# Nanobody design against a DUF86 protein from Desulfofervidus auxilii

The target is a DUF86-containing protein from Desulfofervidus auxilii, or possibly one domain of it: MILKERIIKERVKELKEVIENLKEISQLSQDEFVSSYKHYWLAERGLQLAAEILFDIGNHILAGYYKISAKDYEDILDKLKEMKVISPNLRNRLLGLGGFRNILVHEYLIIDRNKIYDELKTGLIDFEDFIKETISWLKKVK

The starting binder is a nanobody, numbered sequentially along its chain: QVQLVETGGGLVQPGGSLRLSCTASGFTFSDFNMTWYRQAPGKQRELVAVIYPDAISINYTDSVRGRFTISRDNTKNMVYLQMNSLKPEDTAVYYCNVRRHPSWGQGTQVTVSS

The predicted pose of the binder on its target:
């Protein structure tokens, strides 16, 4: 696989759009959020998409530029840190995202709505910082 | 099988202090962000504090900032919450949790009452 800058930029645009939609939902109070299936189902799906796009970008960088195969989602984060694509601080903030995505895909009907809400309130910055560090990395390798 | 056991709750007067402890097992503790949540009667569980694996990066909800201190000991798989200047609105069941993980412990009751 060869690194294609345009693919990364397209994925980043998609991720930004998902984050903006999730930010809209995050404006609800916690009580409003947990009581409306329209909102928590959209948030669950949006967070799933955000995680998948993040890992898709990460895997494309590892396979396409560094020729590295990651073993699983968390290994993608470790390898991105090792190759200095993302900072150690950001990698630490993203820990558990792979497991979280798997829960959203396989166990979405039993997931805790309060944890979804907390991710909307405190976790979206992690995705934004991933975008920033990915763009910064892309500029360096040009 | 993630296991989380909270202890240290109790009855305390307004202005008092308590120290909560959480013993964690069943996962690589030092790799995960740990959190304290609380649930007051009739309310949703709400986030109180987050501590990152480096034990230095920390976030608090506004209502406890300056009064509560979260800490962790990665060698003992322990998370702590030091609660000072307690108020009646801090009355809740307190839970520690692994961020982005669905497991919950039994929690520990904190009651702030005169």
């Amino acid at each position: 696989m060869i690194l294609k800058e345009r693919i990364i930029k397209e994925r980043v645009k998609e991720l930004k759009e998902v984050i903006e939609n999730l930010k809209e939902i995050s404006q609800l109070s916690q009580d409003e959020f947990v009581s409306s299936y329209k909102h928590y189902w959209l948030a669950e799906r949006g967070l799933q998409l955000a995680a998948e796009i993040l890992f898709d970008i990460g895997n494309h960088i590892l396979a396409g530029y560094y020729k590295i195969s990651a073993k699983d989602y968390e290994d993608i984060l470790d390898k991105l840190k090792e190759m200095k694509v993302i900072s150690p601080n950001l990698r630490n903030r993203l820990l558990g995202l792979g497991g979280f995505r798997n829960i959203l895909v396989h166990e979405y009907l039993i997931i805790d709505r309060n944890k979804i809400y907390d991710e909307l309130k405190t976790g979206l910055i992690d995705f934004e910082d991933f975008i920033k560090e990915t763009i910064s990395w892309l500029k360096k390798v040009k | 099988q993630v296991q989380l056991v909270e202890t240290g709750g109790g009855l305390v007067q307004p202005g008092g202090s308590l120290r909560l402890s959480c013993t964690a097992s069943g996962f690589t503790f030092s790799d995960f962000n740990m959190t304290w949540y609380r649930q007051a009667p009739g309310k949703q569980r709400e986030l109180v504090a987050v501590i990152y694996p480096d034990a230095i990066s920390i976030n608090y909800t506004d209502s406890v900032r300056g009064r509560f201190t979260i800490s962790r000991d990665n060698t003992k798989n322990m998370v702590y919450l030091q609660m000072n200047s307690l108020k009646p609105e801090d009355t809740a069941v307190y839970y520690c949790n692994v961020r982005r993980h669905p497991s919950w412990g039994q929690g520990t009751q904190v009651t702030v009452s005169s």

All structures and binding effects described here come from computation, and none has been measured.

## CDR1 and the CDR3 arginines

Round 1 tests D31W in the binder's CDR1, and the model rates the variant less likely to bind than the starting design. The original aspartate only grazes target L95. Tryptophan could in principle offer that leucine a broad nonpolar face, but the variant has no reliably predicted placement on the target. The ring may be hard to accommodate here, though so faint an original contact does little to explain the drop.

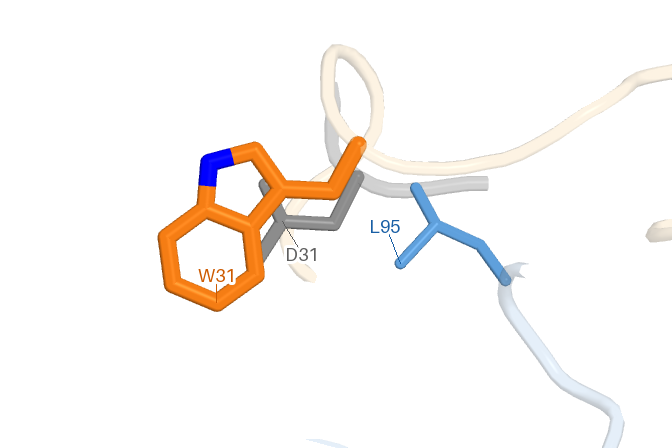
Binder substitution D31W beside target L95, with the old side chain in gray, the new one in orange and the target's residues in blue. The close-ups each come from a single predicted structure, whose polar contacts are dashed; some don't hold up in repeat predictions, and the text doesn't count them.

Round 2 makes R99L in CDR3, leaving the binder far less likely to bind, by the model. Binder R99 donates a hydrogen bond to target T122 and forms a salt bridge with target D126. A leucine side chain can do neither, and no dependable complex emerges. The likely cost is the loss of a long, charged group that reaches both polar partners.

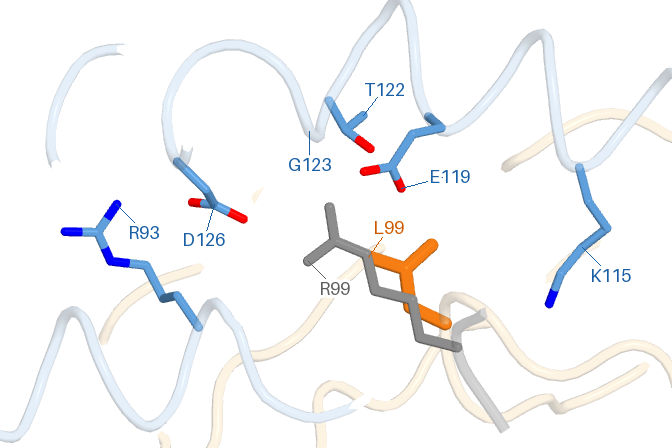
Binder substitution R99L, with target residues including E119, T122 and D126.

In round 3, R100Y changes the neighboring arginine, and the predicted chance of binding falls sharply. Binder R100 hydrogen bonds to the backbone of target R93 and L95, lies against target G96, F100 and E119, and forms salt bridges with target E119 and D126. Tyrosine keeps some bulk but has neither the charge nor arginine's several hydrogen-bond donors, and the model cannot place the variant with confidence. This site appears to need a side chain that serves backbone carbonyls and carboxylates at once.

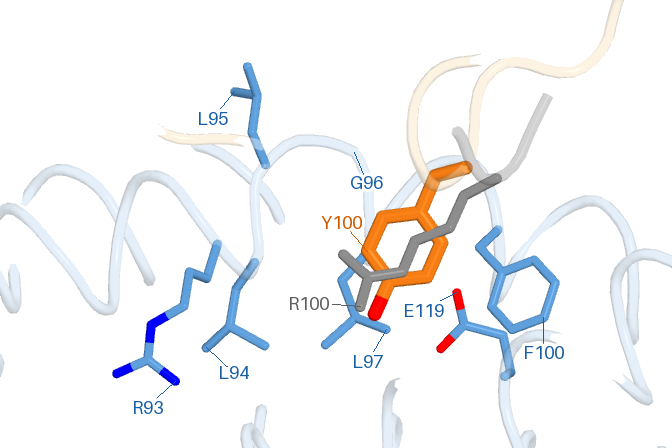
Binder substitution R100Y among target R93, L95, G96, F100 and E119.

## Around target N92 and R93 and the adjoining surface

Round 4 introduces N33D in CDR1, which the model finds less likely to bind than the starting design, still the running best. Binder N33 makes a hydrogen bond to the backbone of target N92, whereas the variant's position on the target is uncertain. Aspartate has nearly the same shape as asparagine but lacks its amide donor. If the partner is the backbone carbonyl, the substitution replaces a hydrogen bond with two oxygens facing each other.

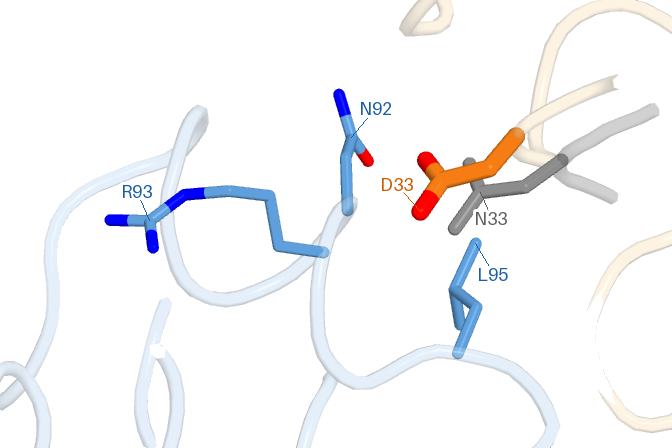
Binder substitution N33D near target N92, R93 and L95.

With Y52G in round 5, the binder becomes much less likely to bind in the prediction. The tyrosine, in CDR2, rests against target R93, and aromatic rings are good partners for the long chain and flat charged tip of an arginine. Glycine removes that surface and may also loosen the loop. Either effect could explain why no convincing pose is found.

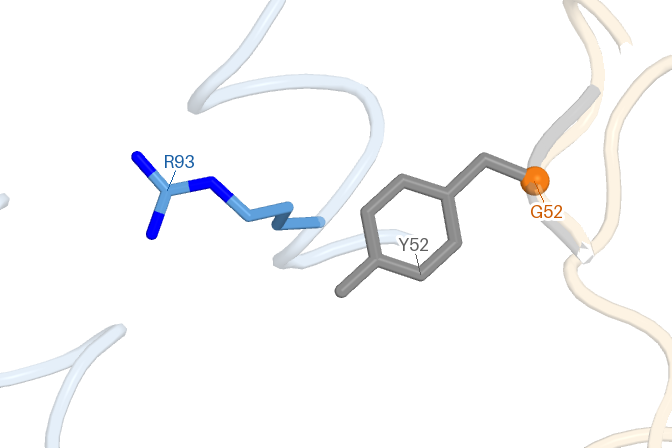
Binder substitution Y52G beside target R93, with the variant laid onto the earlier design's pose.

Round 6 returns to CDR3 with R99N, and by the model this variant is far less likely to bind. Asparagine can donate hydrogen bonds, but it is neutral and probably too short to reproduce the arginine's contacts with target T122 and D126. As with leucine, the modelled complex is unreliable. Together the two substitutions suggest that position 99 needs reach and positive charge, and that polarity alone is insufficient.

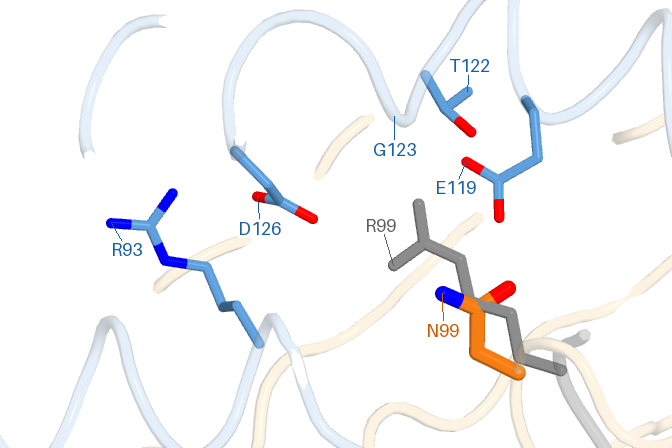
Binder substitution R99N, with target R93, E119, T122 and D126.

Round 7 tries P53S in CDR2 and yields a design that the model considers more likely to bind. Proline simply rests against target N92, while serine forms a hydrogen bond with it. CDR3 adjusts too: binder R99 gains a hydrogen bond to the backbone of target R93, and binder R100 gains one to the backbone of target L94 while giving up its packing against target E119. A small polar residue plausibly suits the asparagine better, and removing proline may let the loops settle differently. P53S is carried forward in the running best.

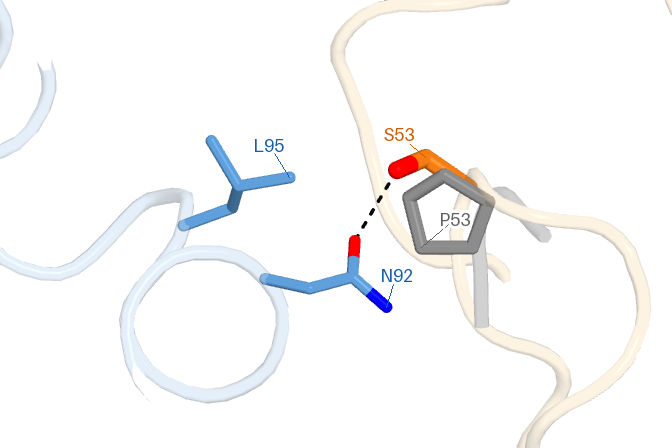
Binder substitution P53S next to target N92 and L95.

Round 8 adds F32R in CDR1, and the modelled likelihood of binding rises. The phenylalanine has no consistent contact with the target, and the arginine only brushes target L95 and G96. Farther away, binder framework residue R45 gains a salt bridge with target D112. The local contacts are too slight to explain the gain, which may come from a change in how CDR1 sits. The running best now carries F32R/P53S.

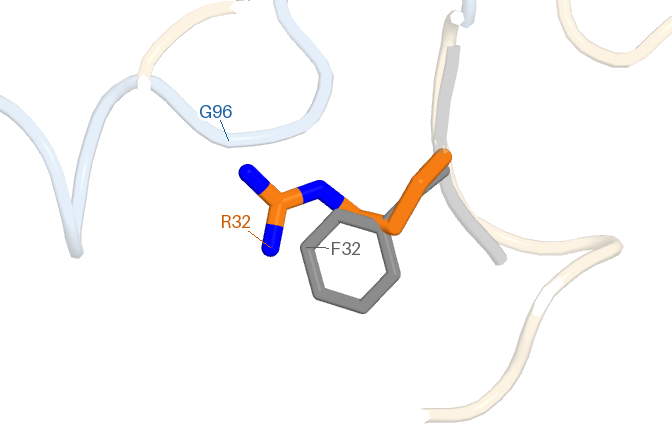
Binder substitution F32R near target G96.

After D54E in round 9, the design is about as likely to bind as the running best, by the model. The longer acidic side chain in CDR2 turns a glancing contact with target N92 into closer packing, while the salt bridge between binder R45 and target D112 disappears. These changes may offset each other, or neither may matter much. The running best keeps D54.

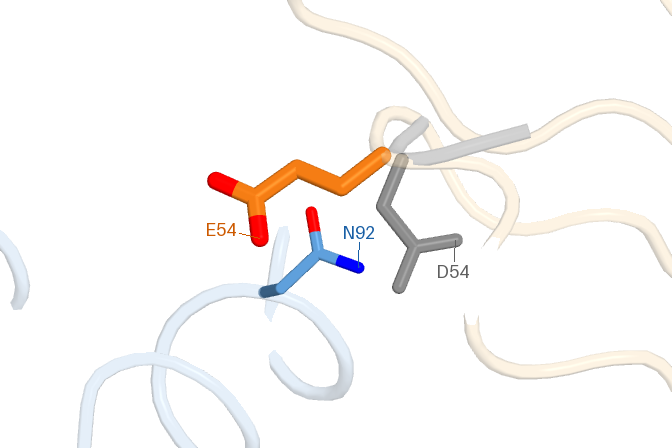
Binder substitution D54E beside target N92.

## CDR3 and CDR2 along the target's helices

Round 10 places P102Y in CDR3, and the model judges it far less likely to bind. Proline sits against target I103, and tyrosine keeps that contact and also reaches target F100. However, target K115 loses its hydrogen bonds to binder N97 and to the backbone of binder V98, and target D112 loses its hydrogen bond to binder W104. The larger ring, or the loss of proline's rigidity, probably shifts the loop, so that the added nonpolar contact comes at the expense of the surrounding polar ones.

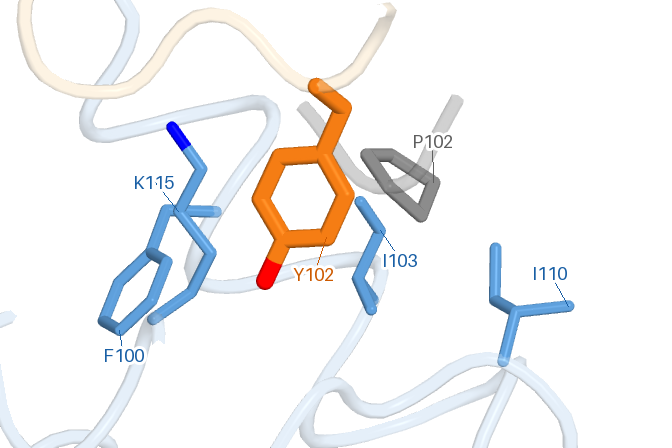
Binder substitution P102Y, with target F100, I103, I110 and K115.

V98N, in round 11, brings a large drop in the predicted likelihood of binding. Binder V98 bonds to target K115 through its backbone, which asparagine could do equally well, yet the model finds no trustworthy arrangement for the variant. The target contacts therefore do not explain the result. One possibility is that the branched, nonpolar valine supports the base of CDR3 and so positions the two arginines that follow it.

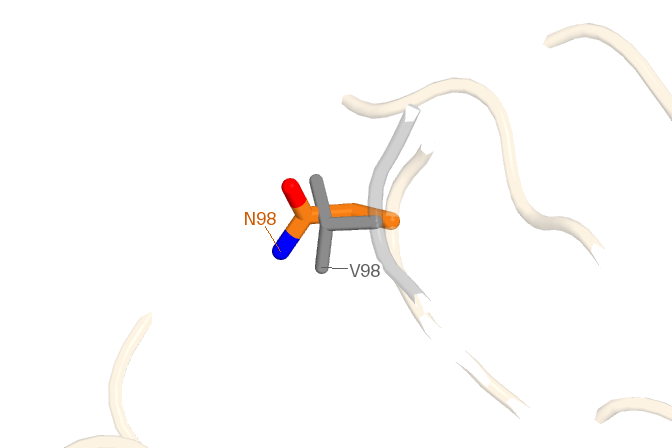
Binder substitution V98N, with no target residue close enough to be drawn.

Round 12 tests Y52R in CDR2, and the variant comes out much less likely to bind in the model. The substitution replaces the ring lying against target R93 with a second positive charge, and the pose becomes uncertain. Repulsion may contribute, but uncharged glycine also fares badly here. The simplest reading of both rounds is that the tyrosine's packing surface matters.

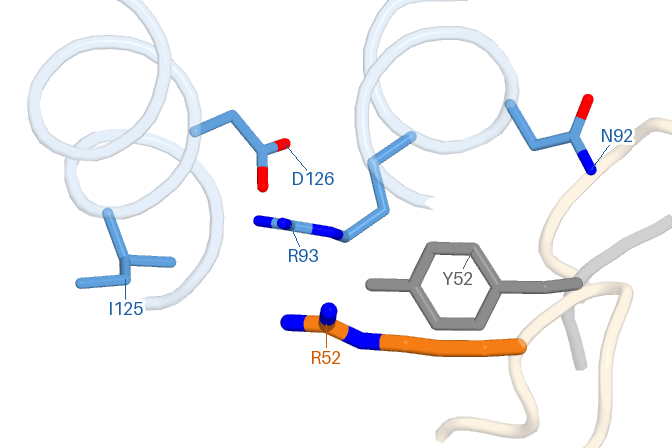
Binder substitution Y52R, with target N92, R93, I125 and D126.

In round 13, R100G makes the design far less likely to bind, according to the model. In the running best, this CDR3 arginine bonds to the backbone of target R93, L94 and L95, packs against target G96, F100 and E119, and pairs with the charges of target E119 and D126. Glycine offers no side chain for any of this, and no credible complex is predicted. Since bulky tyrosine does not replace it either, arginine's combination of length, charge and donors appears to be what counts.

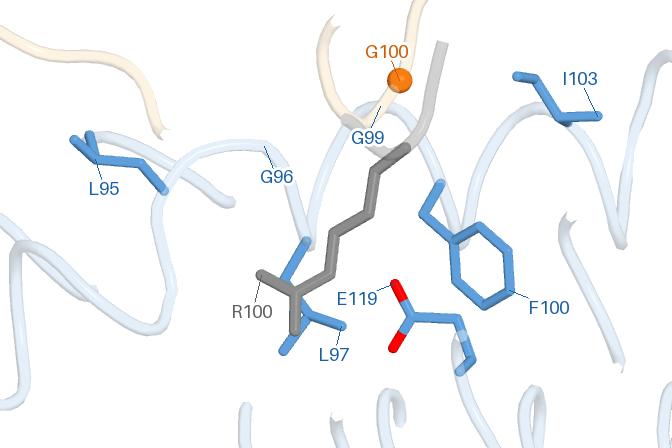
Binder substitution R100G among target L95, G96, F100 and E119.

Round 14 tries P102L, which is less likely to bind than the running best, by the model. Leucine retains proline's contact with target I103 and adds one with target I110. Meanwhile, target D112 loses both its salt bridge with binder R45 and its packing against binder W104, and target K115 loses the backbone hydrogen bond from binder V98. As with tyrosine, a larger residue gains nonpolar contact while disturbing the links to these two target residues. Compact, rigid proline seems to hold this part of CDR3 in a better position.

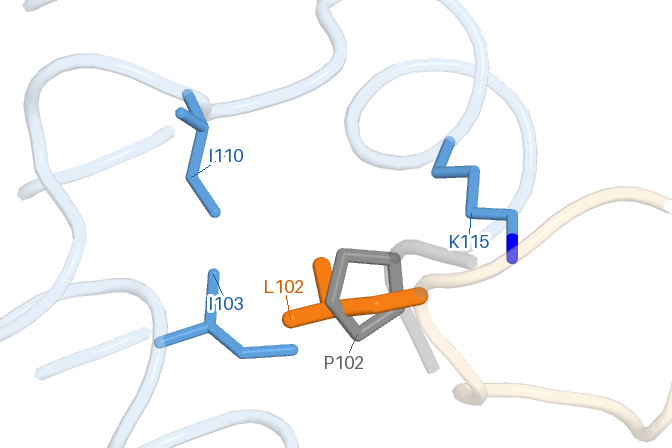
Binder substitution P102L, with target I103, I110 and K115.

## CDR1 and its neighbors on the target

With N33Y in round 15, the model's expectation of binding falls steeply. The asparagine's hydrogen bond to the backbone of target N92 gives way to tyrosine packing against target R93. Binder R32 settles closer to target L95, but binder Y52 loses its own contact with target R93, and the backbone of binder V98 no longer bonds to target K115. The new ring appears to displace an existing partner of the arginine. Both this substitution and N33D remove the amide, which suggests that its backbone hydrogen bond is worth preserving.

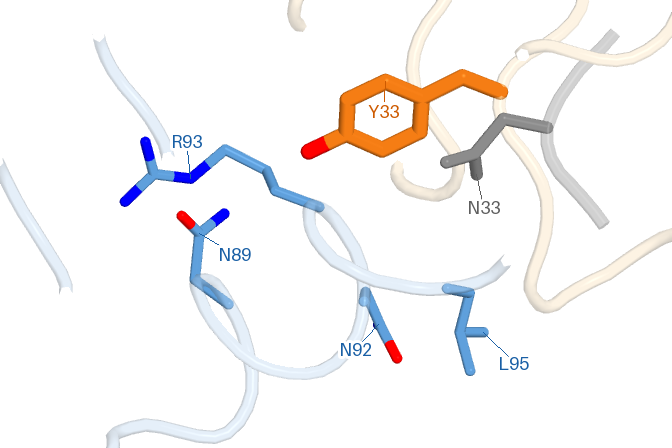
Binder substitution N33Y, with target N89, N92, R93 and L95.

Round 16 makes D31R, and the result is more likely to bind, by the model. Where aspartate only skims target L95, arginine forms a salt bridge with target D78, although it also comes close to the like charge of target R91. Target K115 gains a hydrogen bond to the backbone of binder S103 and loses the one to binder V98. The new charge pair probably outweighs the nearby repulsion. It would also explain the contrast with tryptophan, which likewise removes the aspartate but cannot form a salt bridge. D31R joins the running best.

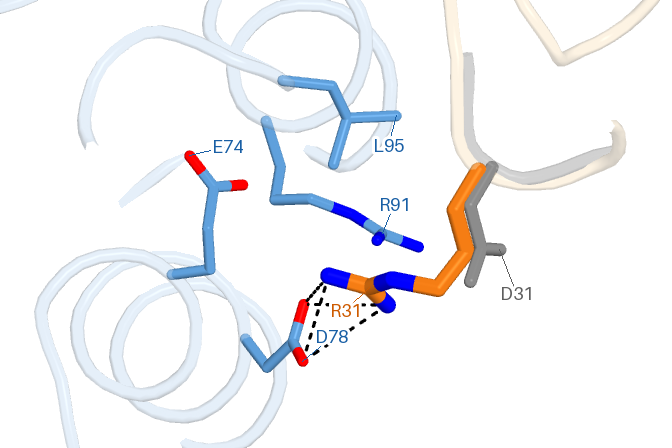
Binder substitution D31R, with target E74, D78, R91 and L95.

## The assembled interface

The best design overall carries D31R/F32R/P53S. The model rates it far more likely to bind than the starting nanobody and is confident in its interface.

Its sequence is: QVQLVETGGGLVQPGGSLRLSCTASGFTFSRRNMTWYRQAPGKQRELVAVIYSDAISINYTDSVRGRFTISRDNTKNMVYLQMNSLKPEDTAVYYCNVRRHPSWGQGTQVTVSS

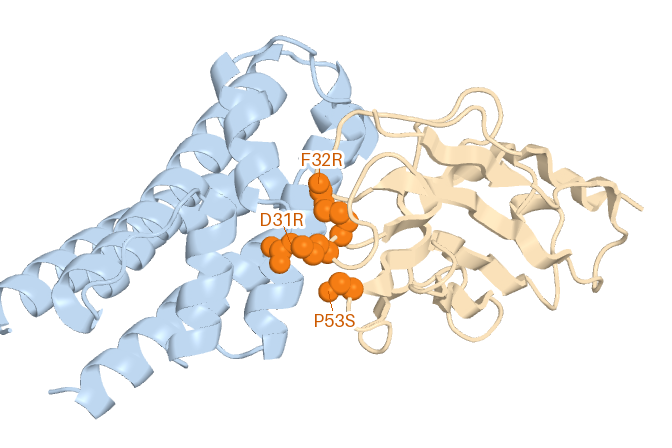
The whole final complex, with the target in pale blue, the binder in pale orange and the side chains at D31R/F32R/P53S as orange spheres.

## What this target wants from a binder

The predictions favor long, positively charged side chains facing the target's acidic residues. Binder R100 is central, pairing with target E119 and D126 and bonding to the backbone of target R93 and L95. Binder R99 also pairs with target D126, and binder R31 extends the pattern to target D78. Arginine is preferred to phenylalanine at binder position 32 as well, though without a clear partner.

Around target N92 and R93, the model favors a small amide at binder position 33 for the backbone hydrogen bond and tyrosine at 52 to lie against the arginine. Serine is preferred to proline at 53, although its hydrogen bond to target N92 is not among the final design's contacts. Binder position 54 accepts either acidic residue.

The rest of CDR3 does best with valine at 98 and proline at 102, the latter against target I103. These probably shape the loop so that binder N97 and the backbones of binder H101 and S103 can bond to target K115. The framework contributes too, although no round substitutes it: binder Y37 and L47 meet target D118, binder R45 and W104 meet target D112, and binder Q44 and R45 meet target Q30 and N114.

The predictions argue against neutral replacements for either CDR3 arginine, an acid or a large ring at binder position 33, tryptophan at 31, asparagine at 98, removal of the ring at 52, and larger side chains at 102. On this surface, they favor keeping the polar network intact over adding nonpolar contact that disturbs it.